The target is a probable nicotinate-nucleotide adenylyltransferase from Helicobacter, or possibly one domain of it.

Target sequence: MVVLFGGSFDPPHLGHLEIIKRLDSSYKRVIVIPAFCNPFKSMPLAPIHTRIAWLKELCTDYLRVEISDFEARANRVVYAIEYVRHYASKYGEIGLALGSDALESLPRWKEASELAQLAKIVPLVRDFGACETPQTSSSQTEMTTQTQKLDSRYSTTKPLHITGFPISSTQIRAAIARGEFEQVAHWVPPSIVPCMRKIYYNIR

Starting nanobody, numbered sequentially like the target: QVQLQESGGGLVQAGGSLRLSCAASGSISRGAIWTWYRQAPGKQREWVATMDSSGATVYASSVEGRFTLSRDNAKNTVYLQMNSLKPEDTAVYYCNLFERRGNYWGQGTQVTVSS

Structure prediction before any mutation:
């Protein structure tokens, strides 16, 4: 099955790479789809072609991963149903990888009923119990990672369990803007850091 | 399935040098990202340096210019060359490996810098 993974990636980070590597190990092909602008969010601060270039650099070593320019080529707000139709027509059976927030909002998405007919949902469940340091809190796995089973309207896969990373793109952008990059440096692969710091330094 | 072994710690005078090693046993997947952390007694763990699979590096400002991260892919080993050591560098140093199959930690190696 070919699986789609959408997001803003503003910037991408190790939390995104954890998801991508788990999808790469589980599916025939992974299509990562950087958003031009999520219809529920403000415009991303990094240009979409920059975010595509970052993802291509970070995913060089994942042979089954493709970075899509679908939304860059559209050059406007794109709803998920649009790329779901496109990739379903190209590959037939497709999956749509969604985290808990996206799963919760899924019934409100444009053409949600058609989307449910075209794509199988791949639920992403974050497990924070994997030890990230010898001294990190280990107690979050069982209580914070409980999977919600979707209702019968949706065809779903078995949930994909992902090592949770307690960082977000919003926190990374904010830390860089405050001159506090060291607080988030370990969440970002060094190869994209020079460009990333330039872009986000100026959002004060 | 991957085990990390740190070595090269010890006692050194201020201004001296040490070279830490972190060797991985078993096979490492592509896309390996190596990170050094340190933790002084009673303090939070502190990030030191990261190297990604391209060989690009980033250092904490407290060590930049004094510490150098390098690797030997044939030995599945990374090195932290620590020069101009200060008493503030005294800590247990931990190696971390992020790669396709997992996220692995070593047991730590003690570095003590006397004044």
């Amino acid at each position: 099955m070919v699986v789609l993974f959408g997001g803003s990636f503003d910037p991408p980070h190790l939390g995104h790479l954890e998801i991508i590597k788990r999808l790469d190990s589980s599916y025939k092909r992974v299509i990562v789809i950087p958003a031009f602008c999520n219809p529920f969010k403000s415009m991303p601060l990094a240009p979409i072609h920059t975010r595509i270039a970052w993802l291509k650099e970070l995913c060089t070593d994942y042979l089954r991963v493709e970075i899509s320019d679908f939304e860059a080529r559209a050059n406007r707000v794109v709803y998920a149903i649009e790329y779901v139709r496109h990739y379903a027509s190209k590959y037939g059976e497709i999956g749509l990888a969604l985290g808990s927030d996206a799963l919760e909002s899924l019934p409100r998405w444009k053409e949600a009923s058609e989307l449910a007919q075209l794509a199988k949902i791949v639920p992403l469940v974050r497990d924070f119990g994997a030890c990230e340091t010898p001294q990190t809190s280990s107690s979050q796995t069982e209580m914070t990672t409980q999977t919600q089973k979707l209702d019968s309207r949706y065809s779903t896969t078995k949930p994909l369990h992902i090592t949770g990373f307690p960082i977000s793109s919003t926190q990374i952008r904010a830390a860089i803007a405050r001159g506090e990059f060291e607080q988030v440096a370990h969440w970002v692969p060094p190869s994209i850091v020079p460009c990333m710091r330039k872009i986000y330094y100026n959002i004060r | 399935q991957v085990q990390l072994q740190e070595s090269g710690g010890g006692l050194v005078q201020a201004g001296g040098s040490l070279r830490l090693s972190c060797a991985a046993s078993g096979s490492i997947s592509r896309g390996a990202i190596w990170t050094w952390y340190r933790q002084a007694p009673g303090k939070q763990r502190e990030w030191v340096a990261t190297m990604d699979s391209s060989g690009a590096t980033v250092y904490a400002s407290s060590v930049e210019g004094r510490f150098t991260l390098s690797r030997d892919n044939a030995k599945n080993t990374v090195y932290l060359q620590m020069n101009s050591l200060k008493p503030e560098d005294t800590a247990v140093y931990y190696c971390n490996l992020f790669e396709r199959r997992g996220n692995y930690w070593g047991q730590g190696t003690q570095v003590t810098v006397s004044s």

Every structure and outcome here is a computed prediction, and no affinity has been measured.

## Variant 1: p.Val58Ile

The binder's Val58, in CDR2, rests against Pro190 and Val193 of the target. The predicted effect of p.Val58Ile on binding is about neutral, so the starting sequence remains the best design so far. Isoleucine keeps those contacts, and with its extra carbon it also reaches the target's Phe181. This hydrophobic patch seems to accept the longer side chain, though here the added contact brings no clear benefit.

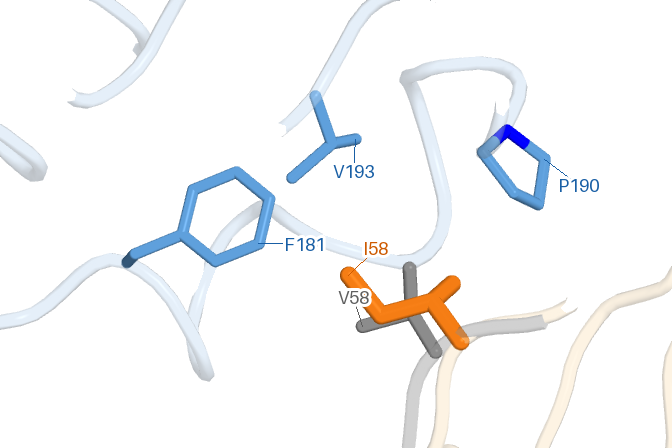
The p.Val58Ile site, with the old side chain in gray, the new one in orange and target residues Phe181, Pro190 and Val193 in blue. These views use one predicted model apiece and draw its polar contacts as dashes; the text goes by what most predictions agree on, which may be fewer bonds.

## Variant 2: p.Gly31Met

Gly31, in the binder's CDR1, just grazes the target's Asp61. If the binder acquires p.Gly31Met, the complex is predicted to be far less stable, and we keep glycine. The variant cannot be placed reliably on the target, so there are no new contacts to interpret. Plausibly the loop lies too close to the target for a long side chain, or needs a backbone conformation that glycine adopts most easily.

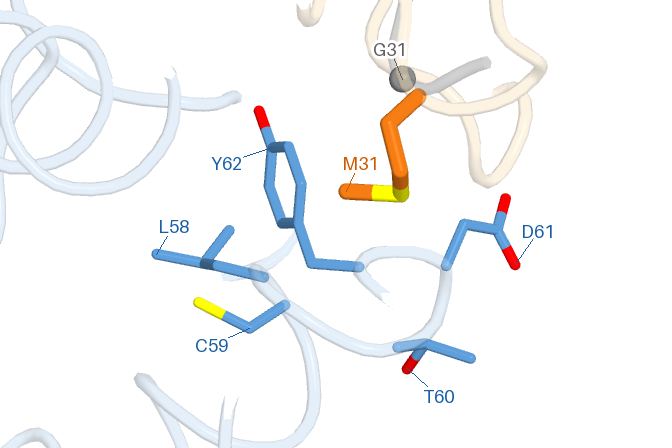
Close-up of p.Gly31Met beside the target stretch from Leu58 to Tyr62.

## Variant 3: p.Gly102Ala

In CDR3, the binder's Gly102 makes marginal contact with the target's Lys21. The prediction for p.Gly102Ala is a severe impairment of binding, and the replacement is dropped. No dependable model of the complex emerges. Since only a methyl group has been added, I suspect a tight fit or a turn that relies on glycine's backbone freedom.

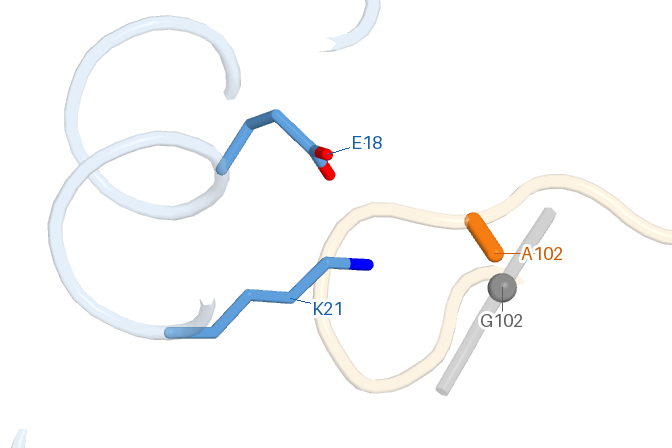
The p.Gly102Ala variant laid onto the earlier design's pose, with target Glu18 and Lys21.

## Variant 4: p.Gly31Arg

Back at the binder's Gly31, which lightly brushes the target's Asp61, the replacement is p.Gly31Arg. The predicted outcome is a large loss of affinity, so glycine stays. Arginine could in principle pair with that aspartate, but the binding mode becomes uncertain. With a neutral and a positive side chain faring alike, space or backbone geometry probably matters more here than charge.

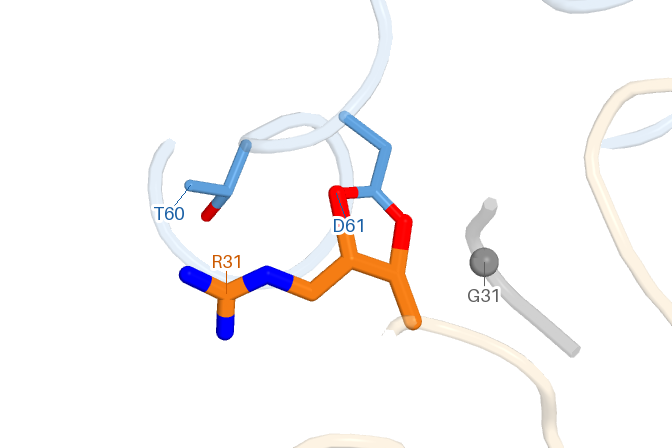
Close-up of p.Gly31Arg with target Thr60 and Asp61.

## Variant 5: p.Phe98Ser

The binder's Phe98, in CDR3, nestles among Leu14, Leu17, Glu18 and Lys21 of a target helix and the target loop residue Phe165. For p.Phe98Ser, modelled binding falls far below that of the best design so far, and it is not retained. The variant has no well-defined position on the target. A small polar serine would presumably leave empty the largely hydrophobic surface that the ring covers.

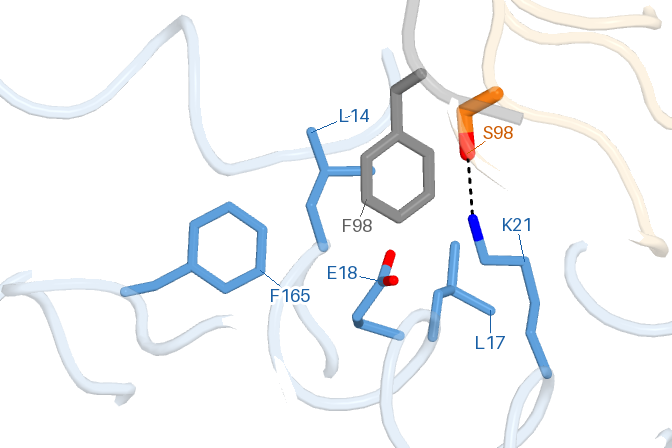
The p.Phe98Ser site with target Leu14, Leu17, Glu18, Lys21 and Phe165.

## Variant 6: p.Asp52Gln

The binder's Asp52, in CDR2, lies against the target's Pro190 and Ser191 and hydrogen-bonds to both the backbone and the side chain of that serine. In the prediction, p.Asp52Gln strongly disfavors complex formation, so aspartate is kept. The resulting model is too uncertain to read. A short carboxylate is well suited to accepting hydrogen bonds at the start of a helix, where Ser191 sits, and the longer, neutral glutamine probably cannot reproduce that geometry.

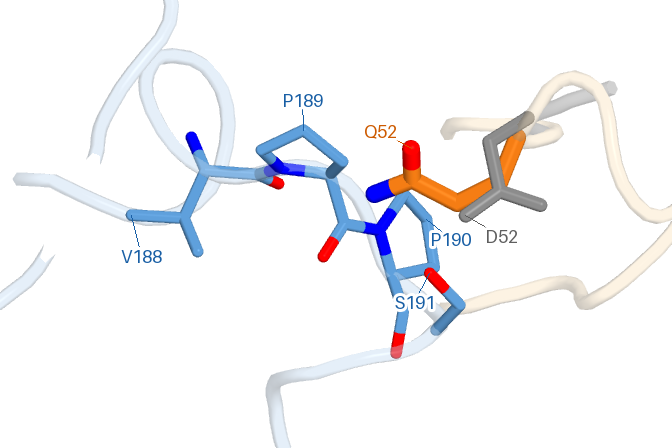
The p.Asp52Gln variant laid onto the earlier design's pose, with target Val188, Pro189, Pro190 and Ser191.

## Variant 7: p.Asn96Val

Asn96, at the base of the binder's CDR3, has no consistent contact with the target. The computed effect of p.Asn96Val on binding is very detrimental, and it is set aside. The complex can no longer be modelled with confidence, which the contacts do not explain. One possibility is that asparagine helps hold CDR3 in shape from within the binder.

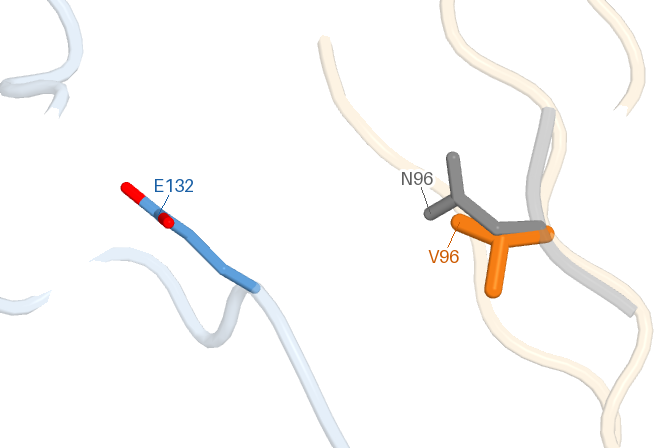
The p.Asn96Val variant laid onto the earlier design's pose, with target Glu132.

## Variant 8: p.Thr57Asn

Thr57, in the binder's CDR2, only skims the target's Pro190. With p.Thr57Asn, the complex is expected to be much less stable, and threonine stays. No convincing binding mode is found, and so faint an original contact hardly accounts for that. Threonine favors an extended backbone more than asparagine does, so it may help position its binder neighbors Ala56 and Val58, which both lie on that proline.

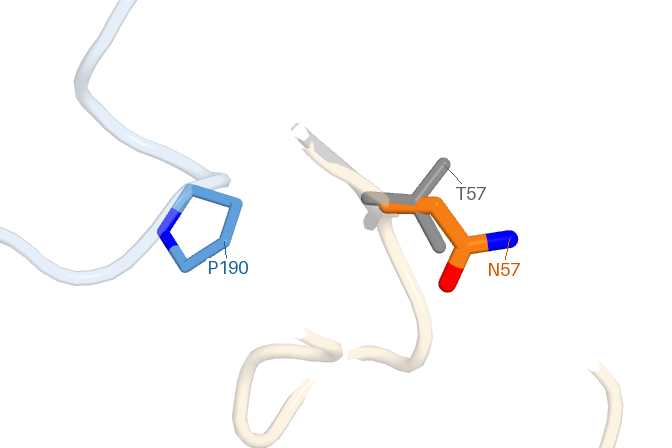
The p.Thr57Asn variant laid onto the earlier design's pose, with target Pro190.

## Variant 9: p.Phe98Trp

We return to the binder's Phe98 and its seat among the target's Leu14, Leu17, Glu18, Lys21 and Phe165. For p.Phe98Trp, the prediction is a major impairment, and phenylalanine is retained. The variant's placement on the target is unreliable. Tryptophan is aromatic too, but its double ring may not fit. Taken with serine, this suggests that the site selects for size and shape as well as hydrophobicity.

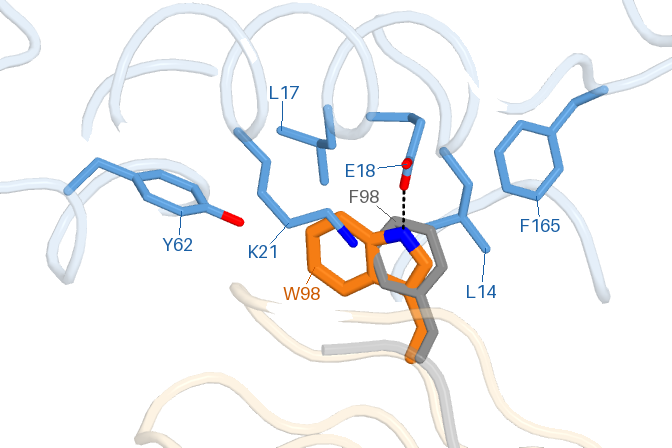
Close-up of p.Phe98Trp with target Leu14, Leu17, Glu18, Lys21, Tyr62 and Phe165.

## Variant 10: p.Ser53Asp

The binder's Ser53, in CDR2, is in glancing contact with the target's Asp61. The predicted outcome of p.Ser53Asp is a steep loss of affinity, so it goes no further. There is no trustworthy complex to inspect. The replacement would put a larger, negatively charged group near the target's carboxylate, and either repulsion or crowding could be responsible.

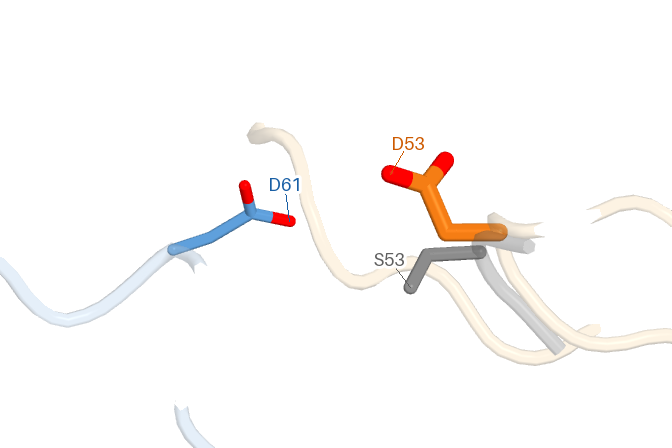
Close-up of p.Ser53Asp with target Asp61.

## Variant 11: p.Val58Phe

The binder's Val58 still sits against the target's Pro190 and Val193, and this time the replacement is p.Val58Phe. Predicted binding is much weaker than for the best design so far, and valine stays. The model does not settle on a credible arrangement. Since isoleucine is tolerated, the patch seems to have room for a modest aliphatic extension but not for a broad, rigid ring.

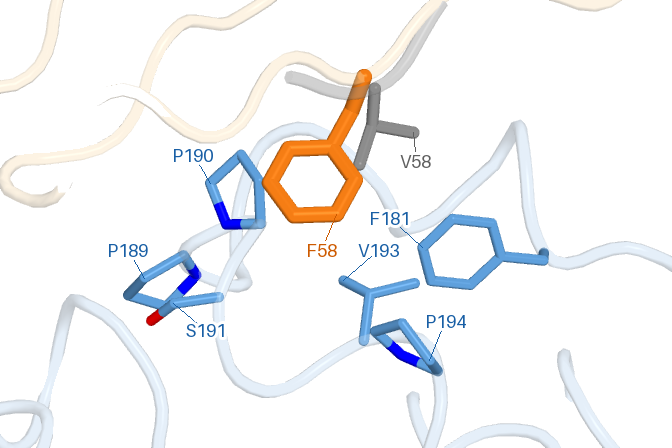
The p.Val58Phe variant laid onto the earlier design's pose, with target Phe181, Pro189, Pro190, Ser191, Val193 and Pro194.

## Variant 12: p.Phe98Gln

Next, p.Phe98Gln replaces the binder ring that contacts the target's Leu14, Leu17, Glu18, Lys21 and Phe165. It is predicted to disfavor complex formation, plainly though less severely than serine or tryptophan, and is not adopted. Again the binding mode is uncertain. Glutamine is nearer to phenylalanine in length than serine is, which may soften the loss, but its polar amide is a poor partner for leucines and an aromatic ring.

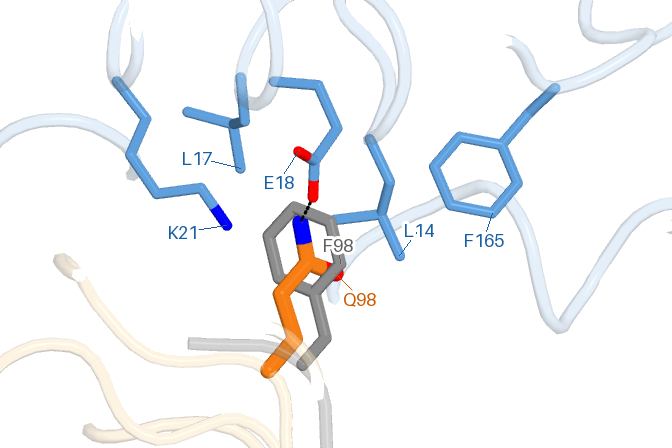
The p.Phe98Gln site with target Leu14, Leu17, Glu18, Lys21 and Phe165.

## Variant 13: p.Ser53Pro

At the binder's Ser53, with its faint contact to the target's Asp61, the replacement is now p.Ser53Pro. Its predicted effect on binding is strongly detrimental, and it is discarded. The binder again lacks a reliable position on the target. Proline is uncharged, so repulsion cannot be the whole story at this site. Its ring adds bulk and restricts the backbone, either of which could disturb the CDR2 turn.

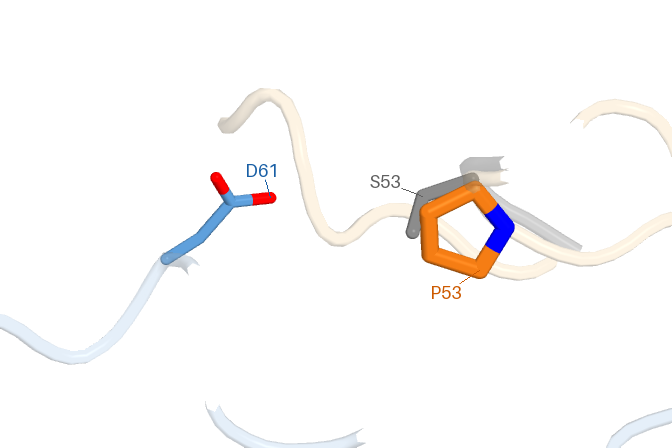
Close-up of p.Ser53Pro with target Asp61.

## Variant 14: p.Ser53Gly

With p.Ser53Gly, the binder gives up the serine side chain that grazes the target's Asp61. The complex is predicted to be more stable, and this variant becomes the best design so far. Gly53 has no persistent target contact itself, but the backbone of the binder's Arg30, in CDR1, now hydrogen-bonds to Asp61. I infer that removing the side chain gives the loops room or freedom to settle against the target, which would also fit the results with aspartate and proline.

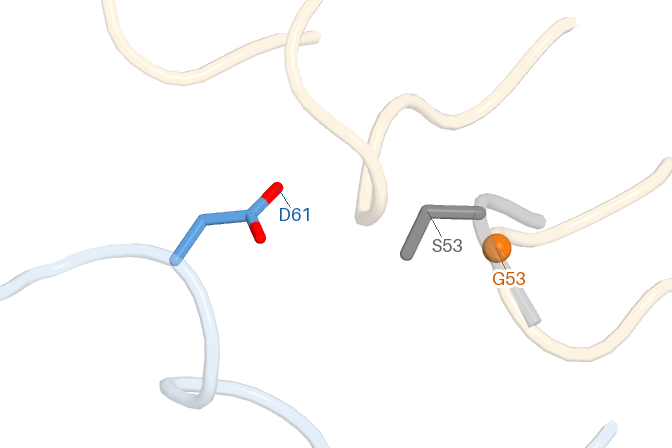
Close-up of p.Ser53Gly with target Asp61.

## Variant 15: p.Arg100Trp

In the Gly53 design, the binder's Arg100, in CDR3, leans on the target's Tyr62. Its salt bridge to the target's Asp24, seen in the starting model, is not evident here. The prediction for p.Arg100Trp is a severe impairment, so arginine stays. No reliable complex is obtained. Tryptophan might be expected to suit a tyrosine neighbor, but a flexible, positive side chain probably fits this partly acidic surface better than a rigid indole.

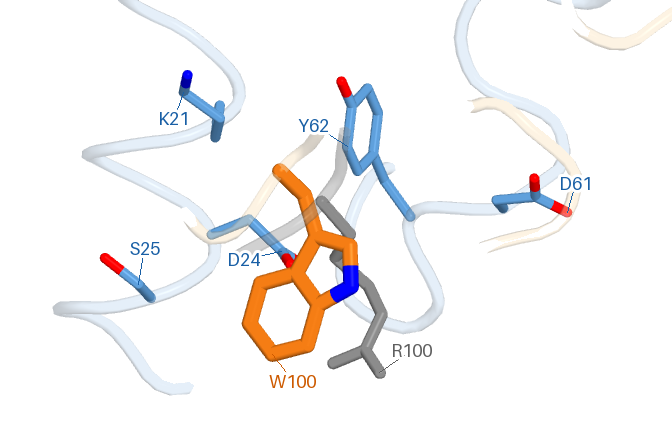
The p.Arg100Trp site with target Lys21, Asp24, Ser25, Asp61 and Tyr62.

## Variant 16: p.Thr50Trp

The binder's Thr50, in CDR2, sits against the target's Pro190. The predicted outcome of p.Thr50Trp is a large loss of affinity, and the Gly53 design stands unchanged. The variant's orientation on the target is unresolved. Aromatic rings often stack well on proline, but several binder residues already surround this one, and there is probably no room for tryptophan.

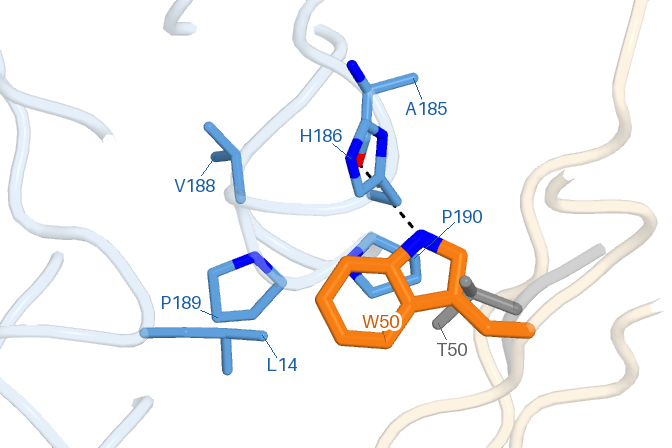
The p.Thr50Trp site with target Leu14, Ala185, His186, Val188, Pro189 and Pro190.

## Variant 17: p.Val58Ile

Now p.Val58Ile is made in the Gly53 design, where the binder's Val58 still contacts the target's Pro190 and Val193. Modelled binding shows a gain over the best design so far, and isoleucine is carried forward with Gly53. It keeps those contacts and adds the target's Phe181, while the binder's framework residue Trp105 loses touch with the target's Glu132.

Fuller coverage of the hydrophobic patch is the likely benefit. Yet isoleucine makes the same contacts in the first variant with no clear gain, so contacts alone do not explain the difference. Gly53 may subtly alter how CDR2 is seated, and a neutral replacement can be worth revisiting once its surroundings change.

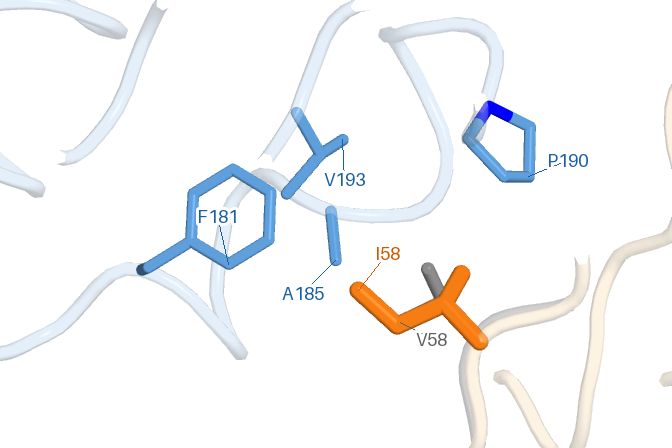
Close-up of p.Val58Ile with target Phe181, Ala185, Pro190 and Val193.

## Variant 18: p.Ser54Arg

The binder's Ser54, in CDR2, makes only fleeting contact with the target's Glu57 and Ser191. In the prediction, p.Ser54Arg favors complex formation, and it joins Gly53 and Ile58 in the best design so far. Arg54 lies against both target residues and forms a salt bridge with Glu57, while the binder's Ser29 gains a contact with the target's Asp61. Arginine probably helps because it has both the reach and the charge to engage a carboxylate that serine only approaches.

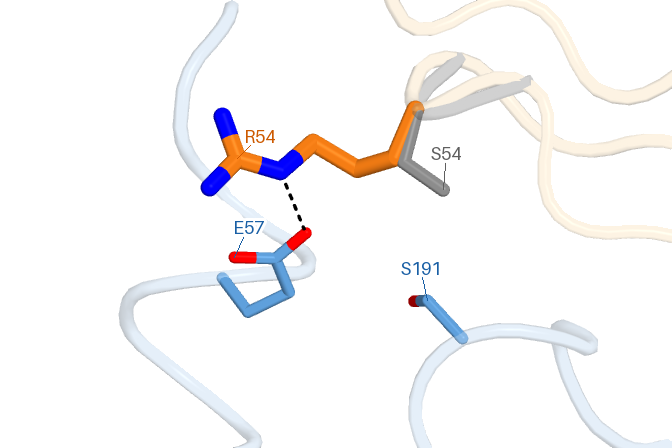
Close-up of p.Ser54Arg with target Glu57 and Ser191.

## What the target wants

The best design overall carries p.Ser53Gly/p.Ser54Arg/p.Val58Ile, all in CDR2. It is predicted to bind far better than the starting nanobody, and its interface is modelled with confidence.

Final sequence: QVQLQESGGGLVQAGGSLRLSCAASGSISRGAIWTWYRQAPGKQREWVATMDGRGATIYASSVEGRFTLSRDNAKNTVYLQMNSLKPEDTAVYYCNLFERRGNYWGQGTQVTVSS

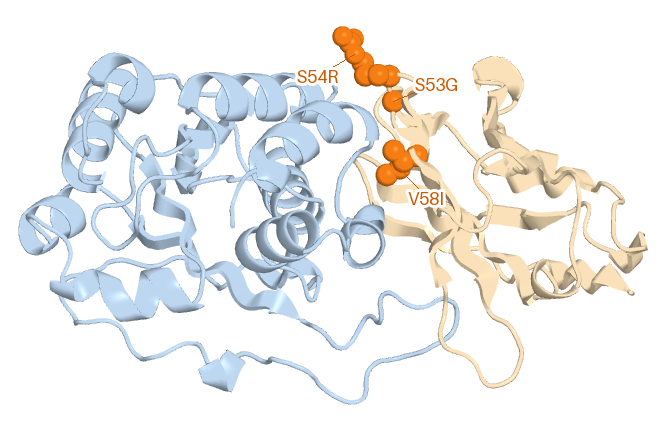
The final complex, with the target in pale blue, the binder in pale orange and the side chains that differ from the start as orange spheres.

The predictions favor a CDR2 that fits closely around the target's Pro190 and Ser191. On the binder, that means a compact Thr50, a short hydrogen-bonding Asp52 and threonine retained at 57. Position 58 suits a branched aliphatic residue, with isoleucine covering the target's Phe181, Ala185, Pro190 and Val193 in the final model. Position 54 benefits from a long, positive side chain that reaches the target's Glu57.

In CDR3, the predictions favor phenylalanine at 98 for the site around the target's Leu14, Leu17 and Phe165, arginine at 100 beside the target's Tyr62, and asparagine at 96. Glycine is preferred at binder positions 31, 53 and 102. In the final model, the backbone of the binder's Arg30 and Gly31 hydrogen-bonds to the target's Asp61, and that of the binder's Glu99 and Gly102 to the target's Lys21.

The binder's framework also contributes, although these positions are not varied. Tyr37, Trp47 and Ser61 meet the target helix bearing Glu182 and His186, while Arg45, Tyr94 and Trp105 lie along the target loop from Glu132 to Pro134.

The predictions argue against large aromatic replacements at binder positions 50, 58, 98 and 100, polar ones at 98, a longer neutral residue at 52, and aspartate or proline at 53. They also warn against treating a lightly contacting glycine as spare room. Extra length pays off only at 54 and 58, where the new side chain reaches a chemically matching partner on the target.